# Side-chain replacements in a nanobody against a syntenin-1 PDZ domain

A PDZ groove poses a mixed chemical problem: a partner has to satisfy the exposed backbone of a β-strand, fit against a neighbouring helix and accommodate the polar groups along the rim. Here the target was a PDZ domain of mouse syntenin-1, and the binder was a nanobody. All structures and effects on binding were computed, and none was measured.

Target sequence: TVTMHKDSSGHVGFIFKSGKITSIVKDSSAARNGLLTDHHICEINGQNVIGLKDAQIADILSTAGTVVTITIMPT

Starting nanobody: EVQLLESGGGEVQPGGSLRLSCAASGFTVSSGYMSWYRQAPGKQREWVSIILTGGGTEYAESVKGRFTISRDNAKNTLYLQMSSLRAEDTAVYYCARGQYPAYSTDEENMAYWGQGTLVTVKP

Predicted starting complex, target first:
């Protein structure tokens, strides 16, 4: 698991497509805490997100508090 | 009402340059993330580039080093500067705005689309 903090824009600092992390934003909480590309997002703050569409994952991230804990799995 | 209007497409020779514009109304271009996509004849639409709310950018590997995404907040306009154009860059180019603060390059997560502008790179 990786625990990150939202910045002033509300982001922890990664880009994803179809539930997979594709890029890590430089100088972000995701970069500082070692979030990995080519890994699927499995849980966000304990909520299972496997099989959800990107819009649903985005909504969960947007409604989460400042502390975001993500469970990832290699593809 | 949210509108996106692309312009600047046209015909160009290989190695040439074009700058595409996407004029936005109904929202400010810096209030969310924006992307460029393209669709070549007979192919699926593909992601080209993204600009994040904080100004960070990313590119598809096929265009990295040749294309630059930018925005002008005073003109409320998104740009794609294309250089070193190749025949494979021939496509209709679309600008789009994402619907949530999380950054996704999946086109199904884009809330608003422009009509497209055609770029043709002559053989």
């Amino acid at each position: 698991t990786v625990t990150m903090h939202k910045d002033s824009s509300g982001h922890v600092g990664f880009i994803f497509k179809s539930g997979k992390i594709t890029s890590i934003v430089k100088d972000s909480s995701a970069a500082r805490n070692g979030l990995l590309t080519d890994h699927h997002i499995c849980e966000i703050n304990g909520q299972n997100v496997i099989g959800l569409k990107d819009a649903q994952i985005a909504d969960i991230l947007s409604t989460a508090g400042t502390v975001v804990t993500i469970t990832i799995m290699p593809t | 009402e949210v509108q996106l209007l692309e312009s600047g497409g046209g015909e160009v020779q290989p190695g040439g340059s074009l700058r595409l514009s996407c004029a936005a109304s109904g929202f400010t271009v810096s209030s969310g993330y924006m992307s460029w996509y393209r669709q070549a004849p007979g192919k699926q639409r593909e992601w080209v580039s993204i600009i994040l709310t904080g100004g960070g950018t990313e590119y598809a590997e096929s265009v990295k080093g040749r294309f630059t995404i930018s925005r002008d907040n005073a003109k409320n306009t998104l740009y794609l500067q294309m250089s070193s154009l190749r025949a494979e860059d021939t496509a209709v180019y679309y600008c789009a705005r994402g619907q949530y603060p999380a950054y996704s390059t999946d086109e199904e997560n884009m809330a608003y689309w422009g009509q497209g502008t055609l770029v043709t790179v002559k053989p």

Numbering runs sequentially along each chain and follows no antibody scheme. In the starting model, CDR3 lay in the groove, where its Tyr103 and Thr105 paired backbone to backbone with target Phe16. CDR2 rested on target Ile15, Ser23 and Val25. Each variant was built on the best design so far, and its replacements were kept only if it ranked higher.

## E58H and P101N

With E58H and P101N introduced, predicted binding improved. In CDR2, His58 kept the glutamate's contact with target Ile15 but gave up its packing and hydrogen bond with Ser23. In CDR3, Pro101 had leaned on target His11 and Ser62, bonding to His11 through its backbone. Asn101 formed hydrogen bonds with both, and with the backbone of Ser9.

An amide can serve this polar rim as a proline ring cannot, which may explain the gain, although neither replacement was tested alone. Binder Tyr100 and Asn109 also picked up contacts with target Asp59 and Asp54, respectively. Both replacements were kept.

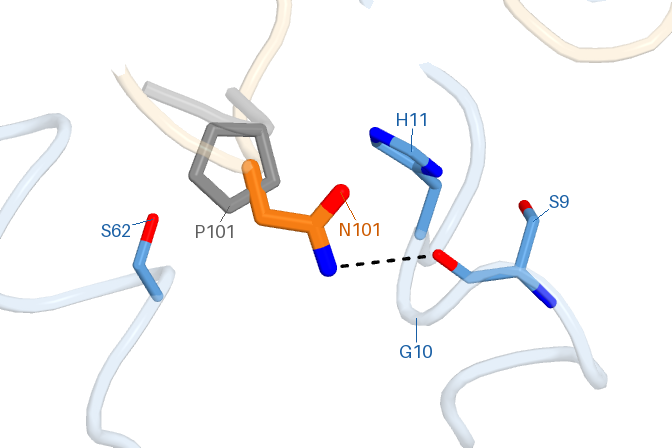
P101N beside target Ser9, Gly10, His11 and Ser62, with the old side chain gray, the new one orange and target residues blue. Here and below, any dashes link polar atoms that lie close in one sampled model; the text follows the consensus of the predictions, so the two can differ.

## H58E and A102P

H58E with A102P was a large predicted regression, and the binder could not be placed reliably. Binder Ala102 had fitted against Ala58 and Leu61 of the target helix. Proline removes a backbone NH and restricts the loop, so it may have distorted that fit. Glu58 seems less likely to have unseated the binder, since the starting design had accommodated it.

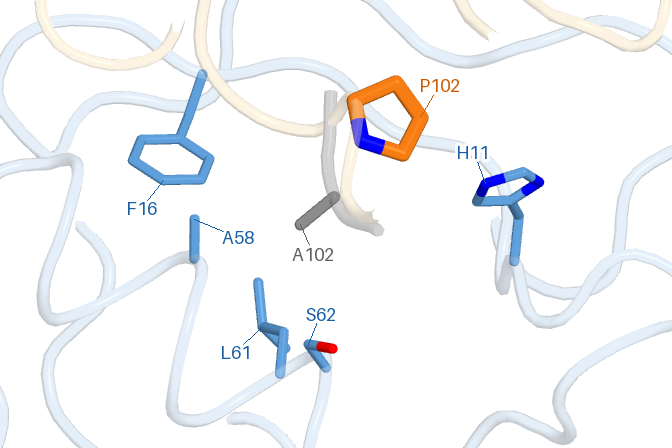
A102P near target Phe16, Ala58 and Leu61.

## T53V, Y103L and D106W

Against the best design so far, this variant lost heavily on predicted affinity. No dependable binding mode emerged, so only the old contacts offer clues. Binder Tyr103 had hydrogen-bonded to target His11 while lying against His11, Phe14 and Ile15, and leucine has neither its hydroxyl nor its flat ring. Trp106 added bulk at a position beside target Asp54, whereas binder Thr53 had only grazed the target.

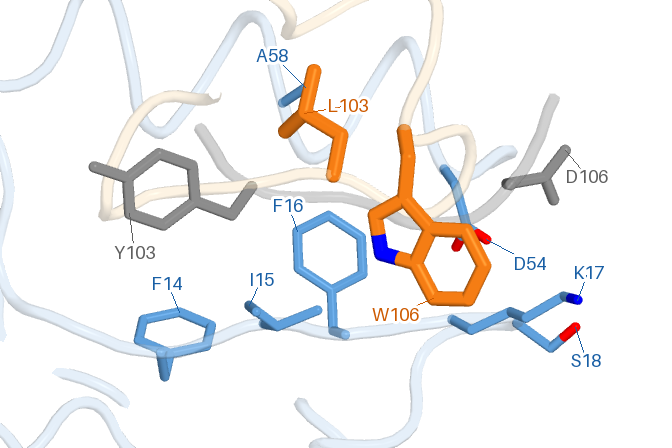
Y103L and D106W with target Phe14, Ile15, Phe16 and Asp54.

## I50M, L52R and S104L

Much weaker binding was computed for I50M, L52R and S104L, with no trustworthy geometry. Binder Ser104 had hydrogen-bonded to target Asp54 and the Phe16 backbone, which a leucine side chain cannot do. Arg52 put a charge where leucine had covered the nonpolar target residues Ile15 and Val25. Either mismatch could have been costly; binder Ile50 had been only marginally involved.

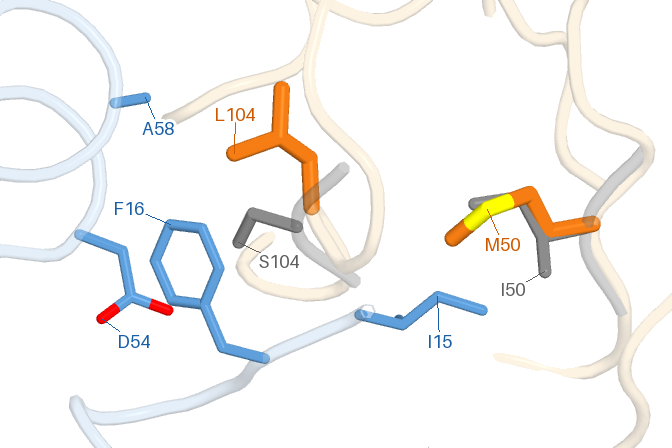
S104L and I50M, overlaid on the earlier design's pose, near target Ile15, Phe16, Asp54 and Ala58.

## H58L and Y103V

According to the prediction, H58L and Y103V made the binder worse at holding the target, and left its position uncertain. Both original rings had rested on target Ile15. Their replacements were nonpolar, so hydrophobicity alone apparently did not suffice. Valine is also short and lacks a group to bond with target His11.

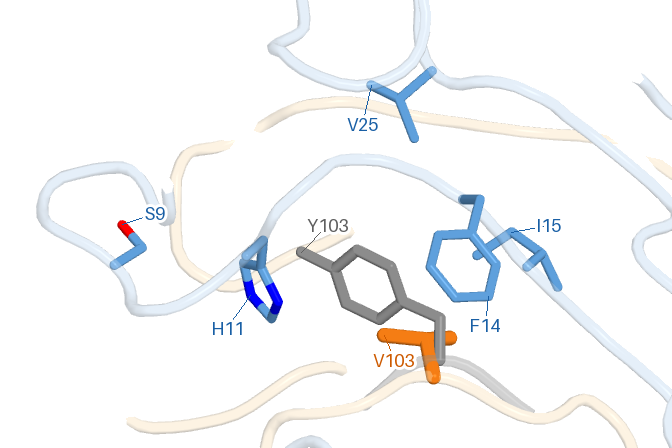
Y103V beside target His11, Phe14 and Ile15.

## Y103L and D106K

Once Y103L and D106K were introduced, predicted binding was severely impaired. Binder Asp106 had sat close to the like charge of target Asp54, so lysine might have offered a salt bridge, but the model was too uncertain to show one. Any such benefit may have been outweighed by the loss of the binder's Tyr103.

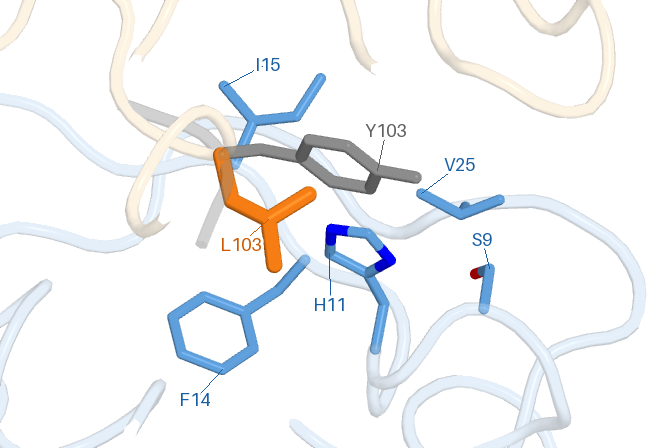
Y103L, overlaid on the earlier design's pose, near target His11, Phe14 and Ile15.

## Q99G and N109V

Q99G with N109V was a large predicted improvement on the best design so far. Binder Asn109 had lain against target Asp54 and Ala55 and hydrogen-bonded to their backbone. Val109 kept the packing without those bonds, and binder Glu108 gained a contact with target Lys53.

A nonpolar side chain may be cheaper to bury here than an amide, which must shed its water. Neither glutamine nor glycine at binder position 99 made a steady contact, though glycine could have helped CDR3 settle. The contacts do not fully explain so large a gain. Both replacements were carried forward.

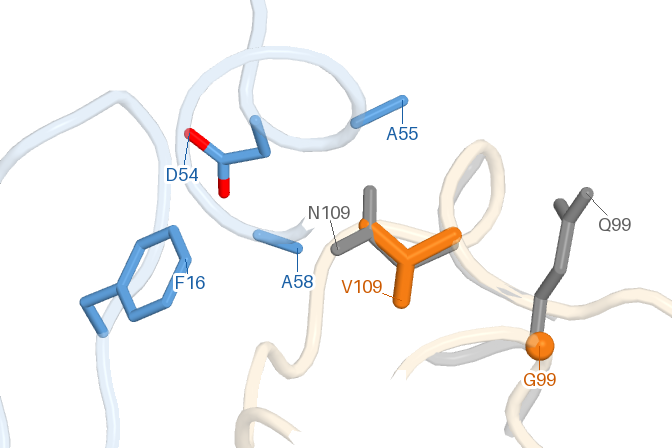
N109V and Q99G with target Phe16, Asp54, Ala55 and Ala58.

## N101P and Y103F

The N101P and Y103F variant fell far behind on predicted affinity and yielded no convincing complex. Both replacements removed side-chain groups that had hydrogen-bonded to target His11: the amide of Asn101 and the hydroxyl of Tyr103. Preserving the aromatic ring was not enough in this combination, which suggests that polar contacts with the target loop mattered.

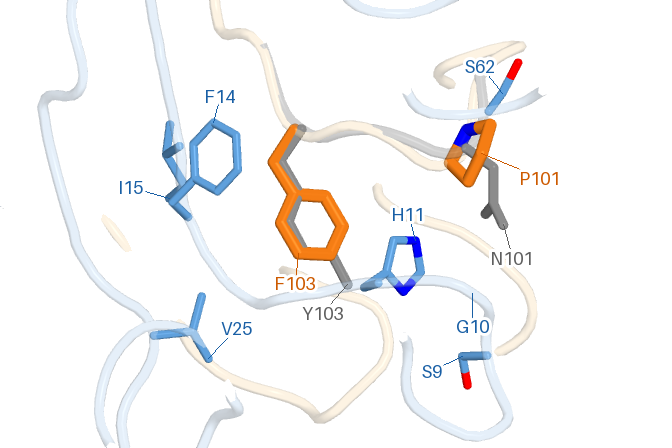
Y103F and N101P near target Ser9, His11, Phe14 and Ser62.

## Y103T and E108R

The calculation gave much weaker binding for Y103T with E108R, and no settled orientation. Threonine probably could not span target His11, Phe14 and Ile15 as tyrosine had. Binder Glu108 had bonded to the backbone of target Asp54 and Ala55 at the start of the helix, where free NH groups generally suit a carboxylate better than an arginine.

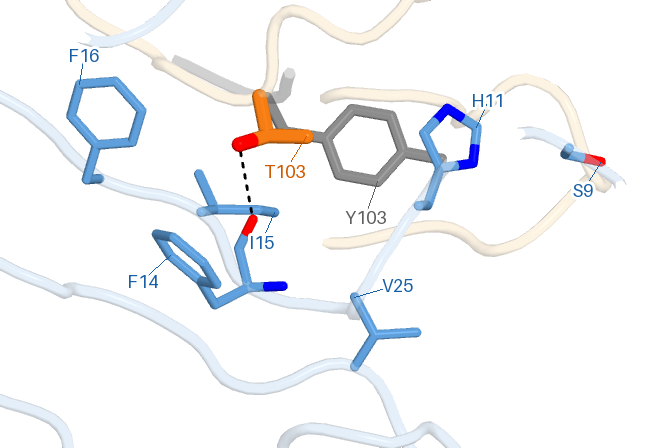
Y103T beside target His11, Phe14, Ile15 and Phe16.

## G56S, Y100F and A102P

These replacements were predicted to make the binder far worse at holding the target, and its placement was unresolved. Binder Gly56 had made no steady contact, and Phe100 retained the ring that had covered target Ala55, Ala58 and Asp59. Suspicion therefore falls on proline at binder position 102, although it was not isolated.

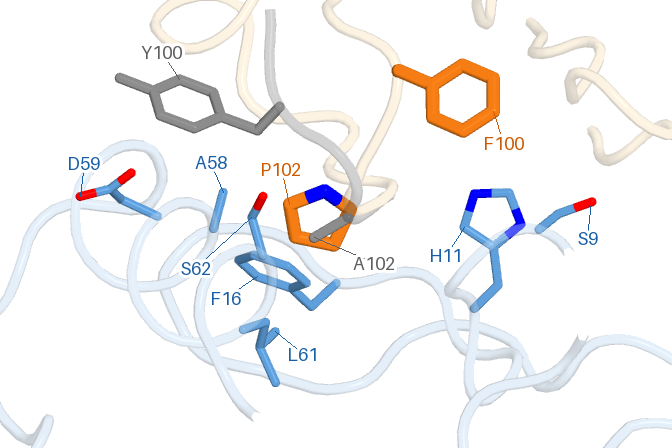
A102P and Y100F near target Phe16, Ala58, Asp59 and Leu61.

## G32Y, H58E and G99R

With G32Y, H58E and G99R in place, predicted binding deteriorated sharply. Glu58 touched target Ile15 and Ser23, where histidine had touched only Ile15. Tyr32 in CDR1 found no steady partner, and Arg99 merely brushed target Ala55.

Elsewhere, binder Tyr100, Tyr103 and Glu108 lost their packing against target Ala55, Ile15 and Lys53, respectively, while binder Thr53 and Ser104 gained packing against target His11 and Asp54. This pattern suggests that CDR3 shifted, perhaps because large side chains replaced two glycines.

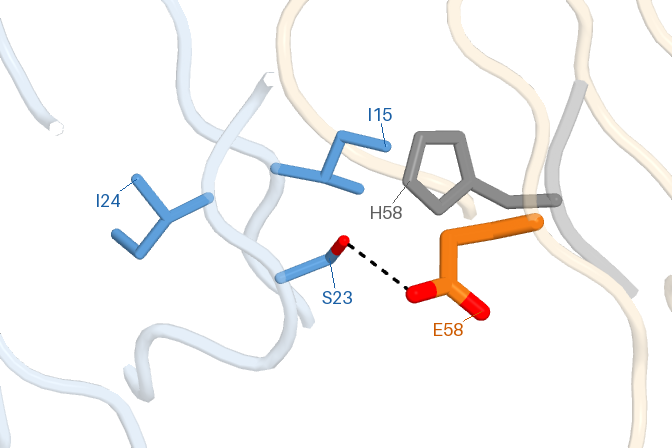
H58E beside target Ile15, Ser23 and Ile24.

## I50L and S104K

I50L with S104K marked a steep predicted regression, without an interpretable interface. Lysine might in principle have paired with target Asp54, but binder Ser104 had been tucked against Phe16, where a long charged chain probably lacked room. The change at binder position 50, on the fringe of target Ile15, was chemically milder.

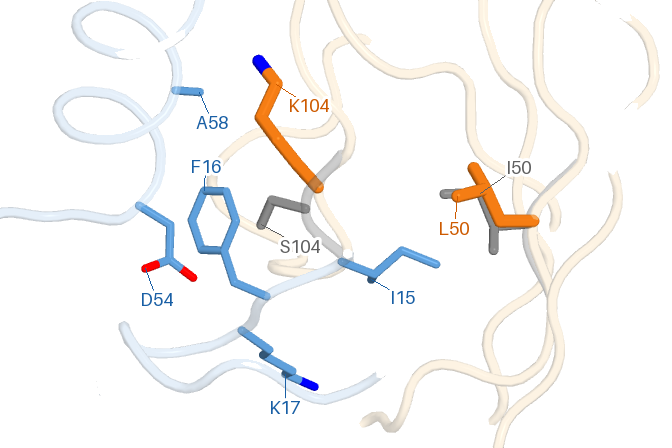
S104K and I50L with target Ile15, Phe16, Lys17 and Asp54.

## L52S and A102H

On predicted affinity, the L52S and A102H variant lost by a wide margin, and no clear arrangement was found. Serine withdrew nonpolar surface from target Ile15 and Val25, while histidine put a ring where a methyl group had met target Ala58 and Leu61. One site may have been underfilled and the other crowded.

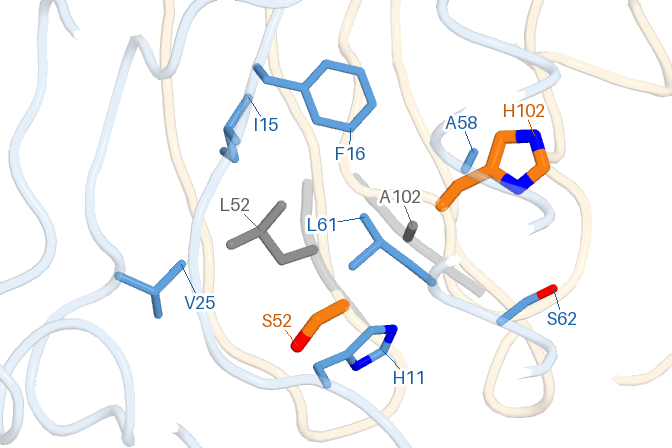
A102H and L52S near target Ile15, Val25, Ala58 and Leu61.

## Y100S and Y103N

Far weaker binding was computed for Y100S with Y103N, and the new contacts could not be established. The binder lost two aromatic rings, one from the target helix and one from the strand around Phe14 and Ile15. Small polar side chains presumably could not cover either surface.

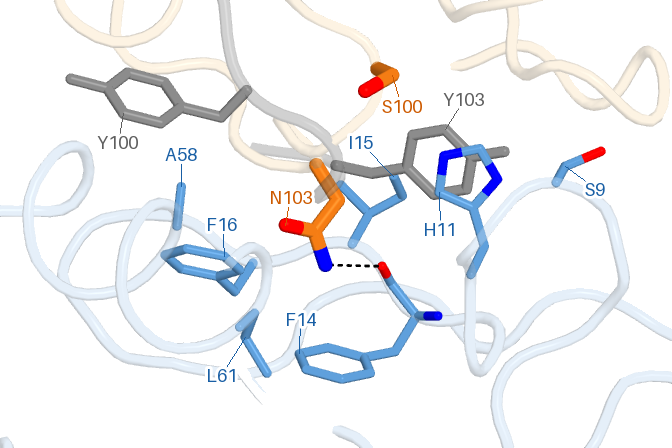
Y103N and Y100S with target His11, Phe14, Ile15 and Ala58.

## L52R, N101F and S104I

In the prediction, L52R, N101F and S104I left the binder much less able to hold the target, with no well-defined complex. Phe101 and Ile104 put larger nonpolar groups at hydrogen-bonding positions, and Arg52 brought charge to the position facing target Ile15 and Val25. All three were plausible mismatches in polarity.

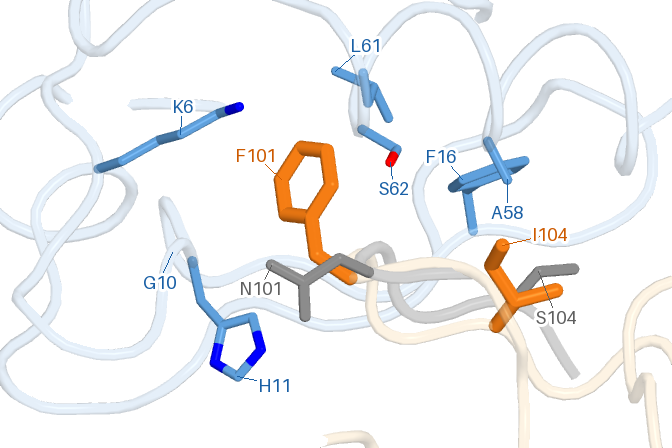
N101F and S104I near target His11, Phe16, Ala58 and Ser62.

## G56S, D106N and V109L

When G56S, D106N and V109L were introduced, predicted binding improved. Asn106 hydrogen-bonded to target Asp54, replacing a like-charge encounter with little change in size. Leu109 lay against target Asp54 and Ala55 as valine had, and Ser56 just reached target Val25.

Relief of repulsion is an attractive explanation, though the three effects cannot be separated. The gain came even though binder Ser104 lost its bond to target Asp54 and binder Glu108 its packing against target Lys53. All three replacements were kept.

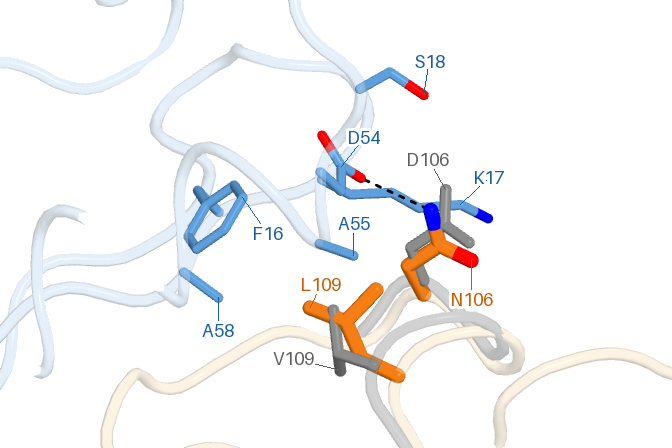
V109L and D106N with target Lys17, Asp54, Ala55 and Ala58.

## N101D and L109I

N101D with L109I was a predicted step back from the best design so far. Asp101 retained its backbone bonds to target His11 and Ser62 but lost the side-chain bonds to Ser9 and His11. Ile109 touched the same residues as leucine. The likelier cause was thus the loss of the amide, since a carboxylate cannot donate a hydrogen bond.

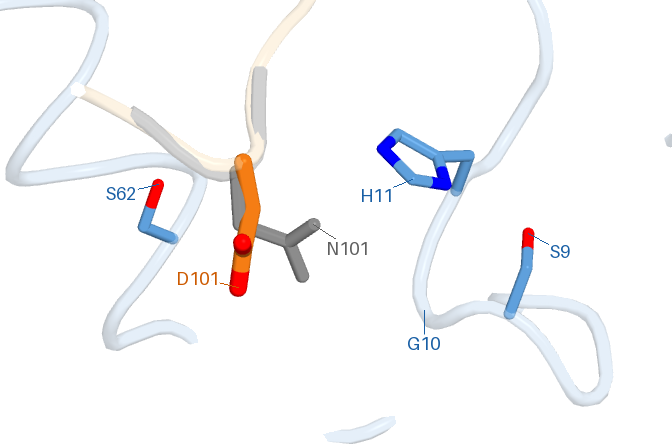
N101D beside target Ser9, Gly10, His11 and Ser62.

## I50T and H58W

The I50T and H58W variant trailed badly on predicted affinity and could not be positioned with confidence. Binder His58 had rested on target Ile15, with Ile50 at its edge. Tryptophan may have been too large, or threonine may have weakened the support for CDR2, but these modest contacts do not account for the size of the loss.

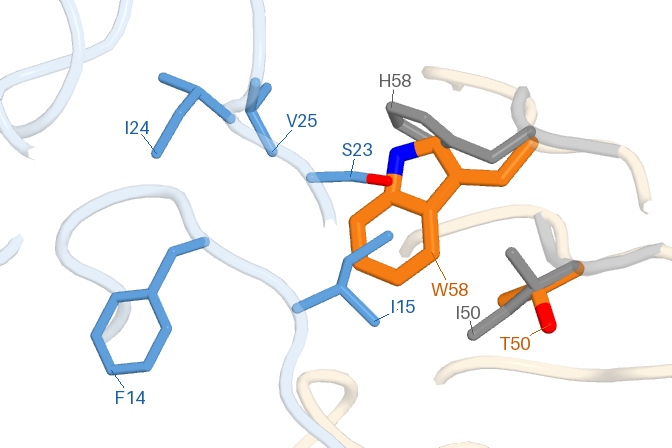
H58W and I50T, overlaid on the earlier design's pose, near target Ile15, Ser23 and Val25.

## A102G, Y103F and L109M

Computed binding was much weaker with A102G, Y103F and L109M. Phe103 kept the backbone pairing with target Phe16 but lost the His11 hydrogen bond and the Phe14 contact. Gly102 gave up alanine's packing against target Ala58 and Leu61, while Met109 kept leucine's partners.

Binder Tyr100 also came away from target Ala55 and Ala58, and binder Asn101 lost its bond to target Ser9. Removing a methyl and a hydroxyl may therefore have loosened neighbouring parts of the loop.

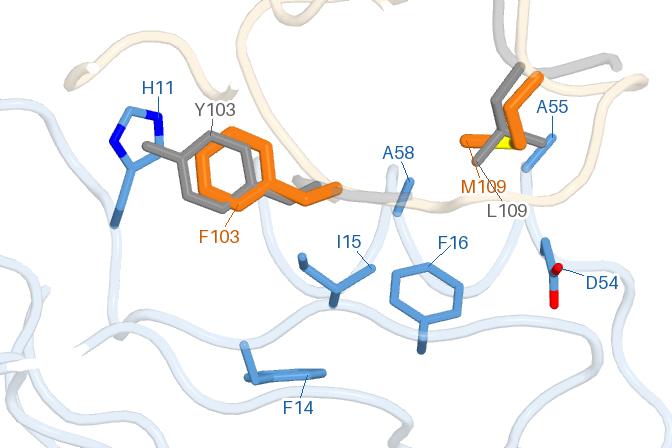
Y103F and L109M with target His11, Phe14, Asp54 and Ala55.

## The best design and what the target wants

The best design overall came from the G56S, D106N and V109L variant, and its predicted binding was far better than that of the start. It carried G56S, E58H, Q99G, P101N, D106N and N109L, and its interface was modelled with confidence.

Final nanobody: EVQLLESGGGEVQPGGSLRLSCAASGFTVSSGYMSWYRQAPGKQREWVSIILTGGSTHYAESVKGRFTISRDNAKNTLYLQMSSLRAEDTAVYYCARGGYNAYSTNEELMAYWGQGTLVTVKP

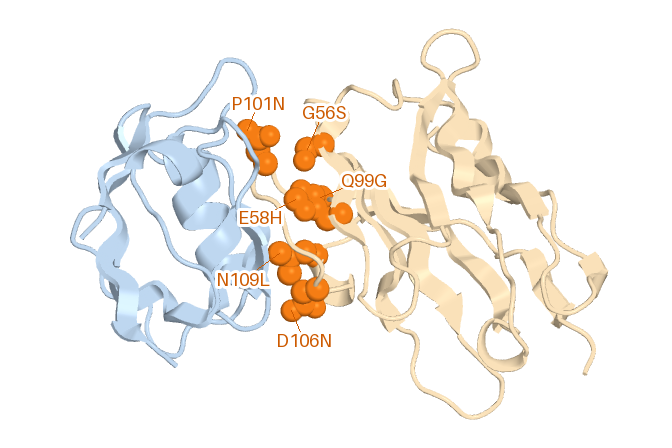
The whole final complex, with the target pale blue, the binder pale orange and side chains that differ from the start as orange spheres.

The predictions favor a CDR3 that pairs with target Phe16 through the backbone of binder positions 103 and 105. They favor tyrosine at 103, covering target Phe14 and Ile15 and bonding to His11, and asparagine at 101 for the Ser9 and His11 loop. Within the groove they favor the binder's small Ala102 and Ser104. Along the target helix, the preferred binder residues were Tyr100, a neutral amide at 106 beside target Asp54, and valine or leucine at 109. In CDR2, Leu52 and His58 covered target Ile15, while Gly99 in CDR3 may have helped indirectly.

The predictions disfavor variants that replace Tyr103, put proline, glycine or a bulky ring at 102, enlarge 104, remove the amide at 101 or make 52 polar. Because every variant combined replacements, each of these single-position preferences remains an inference.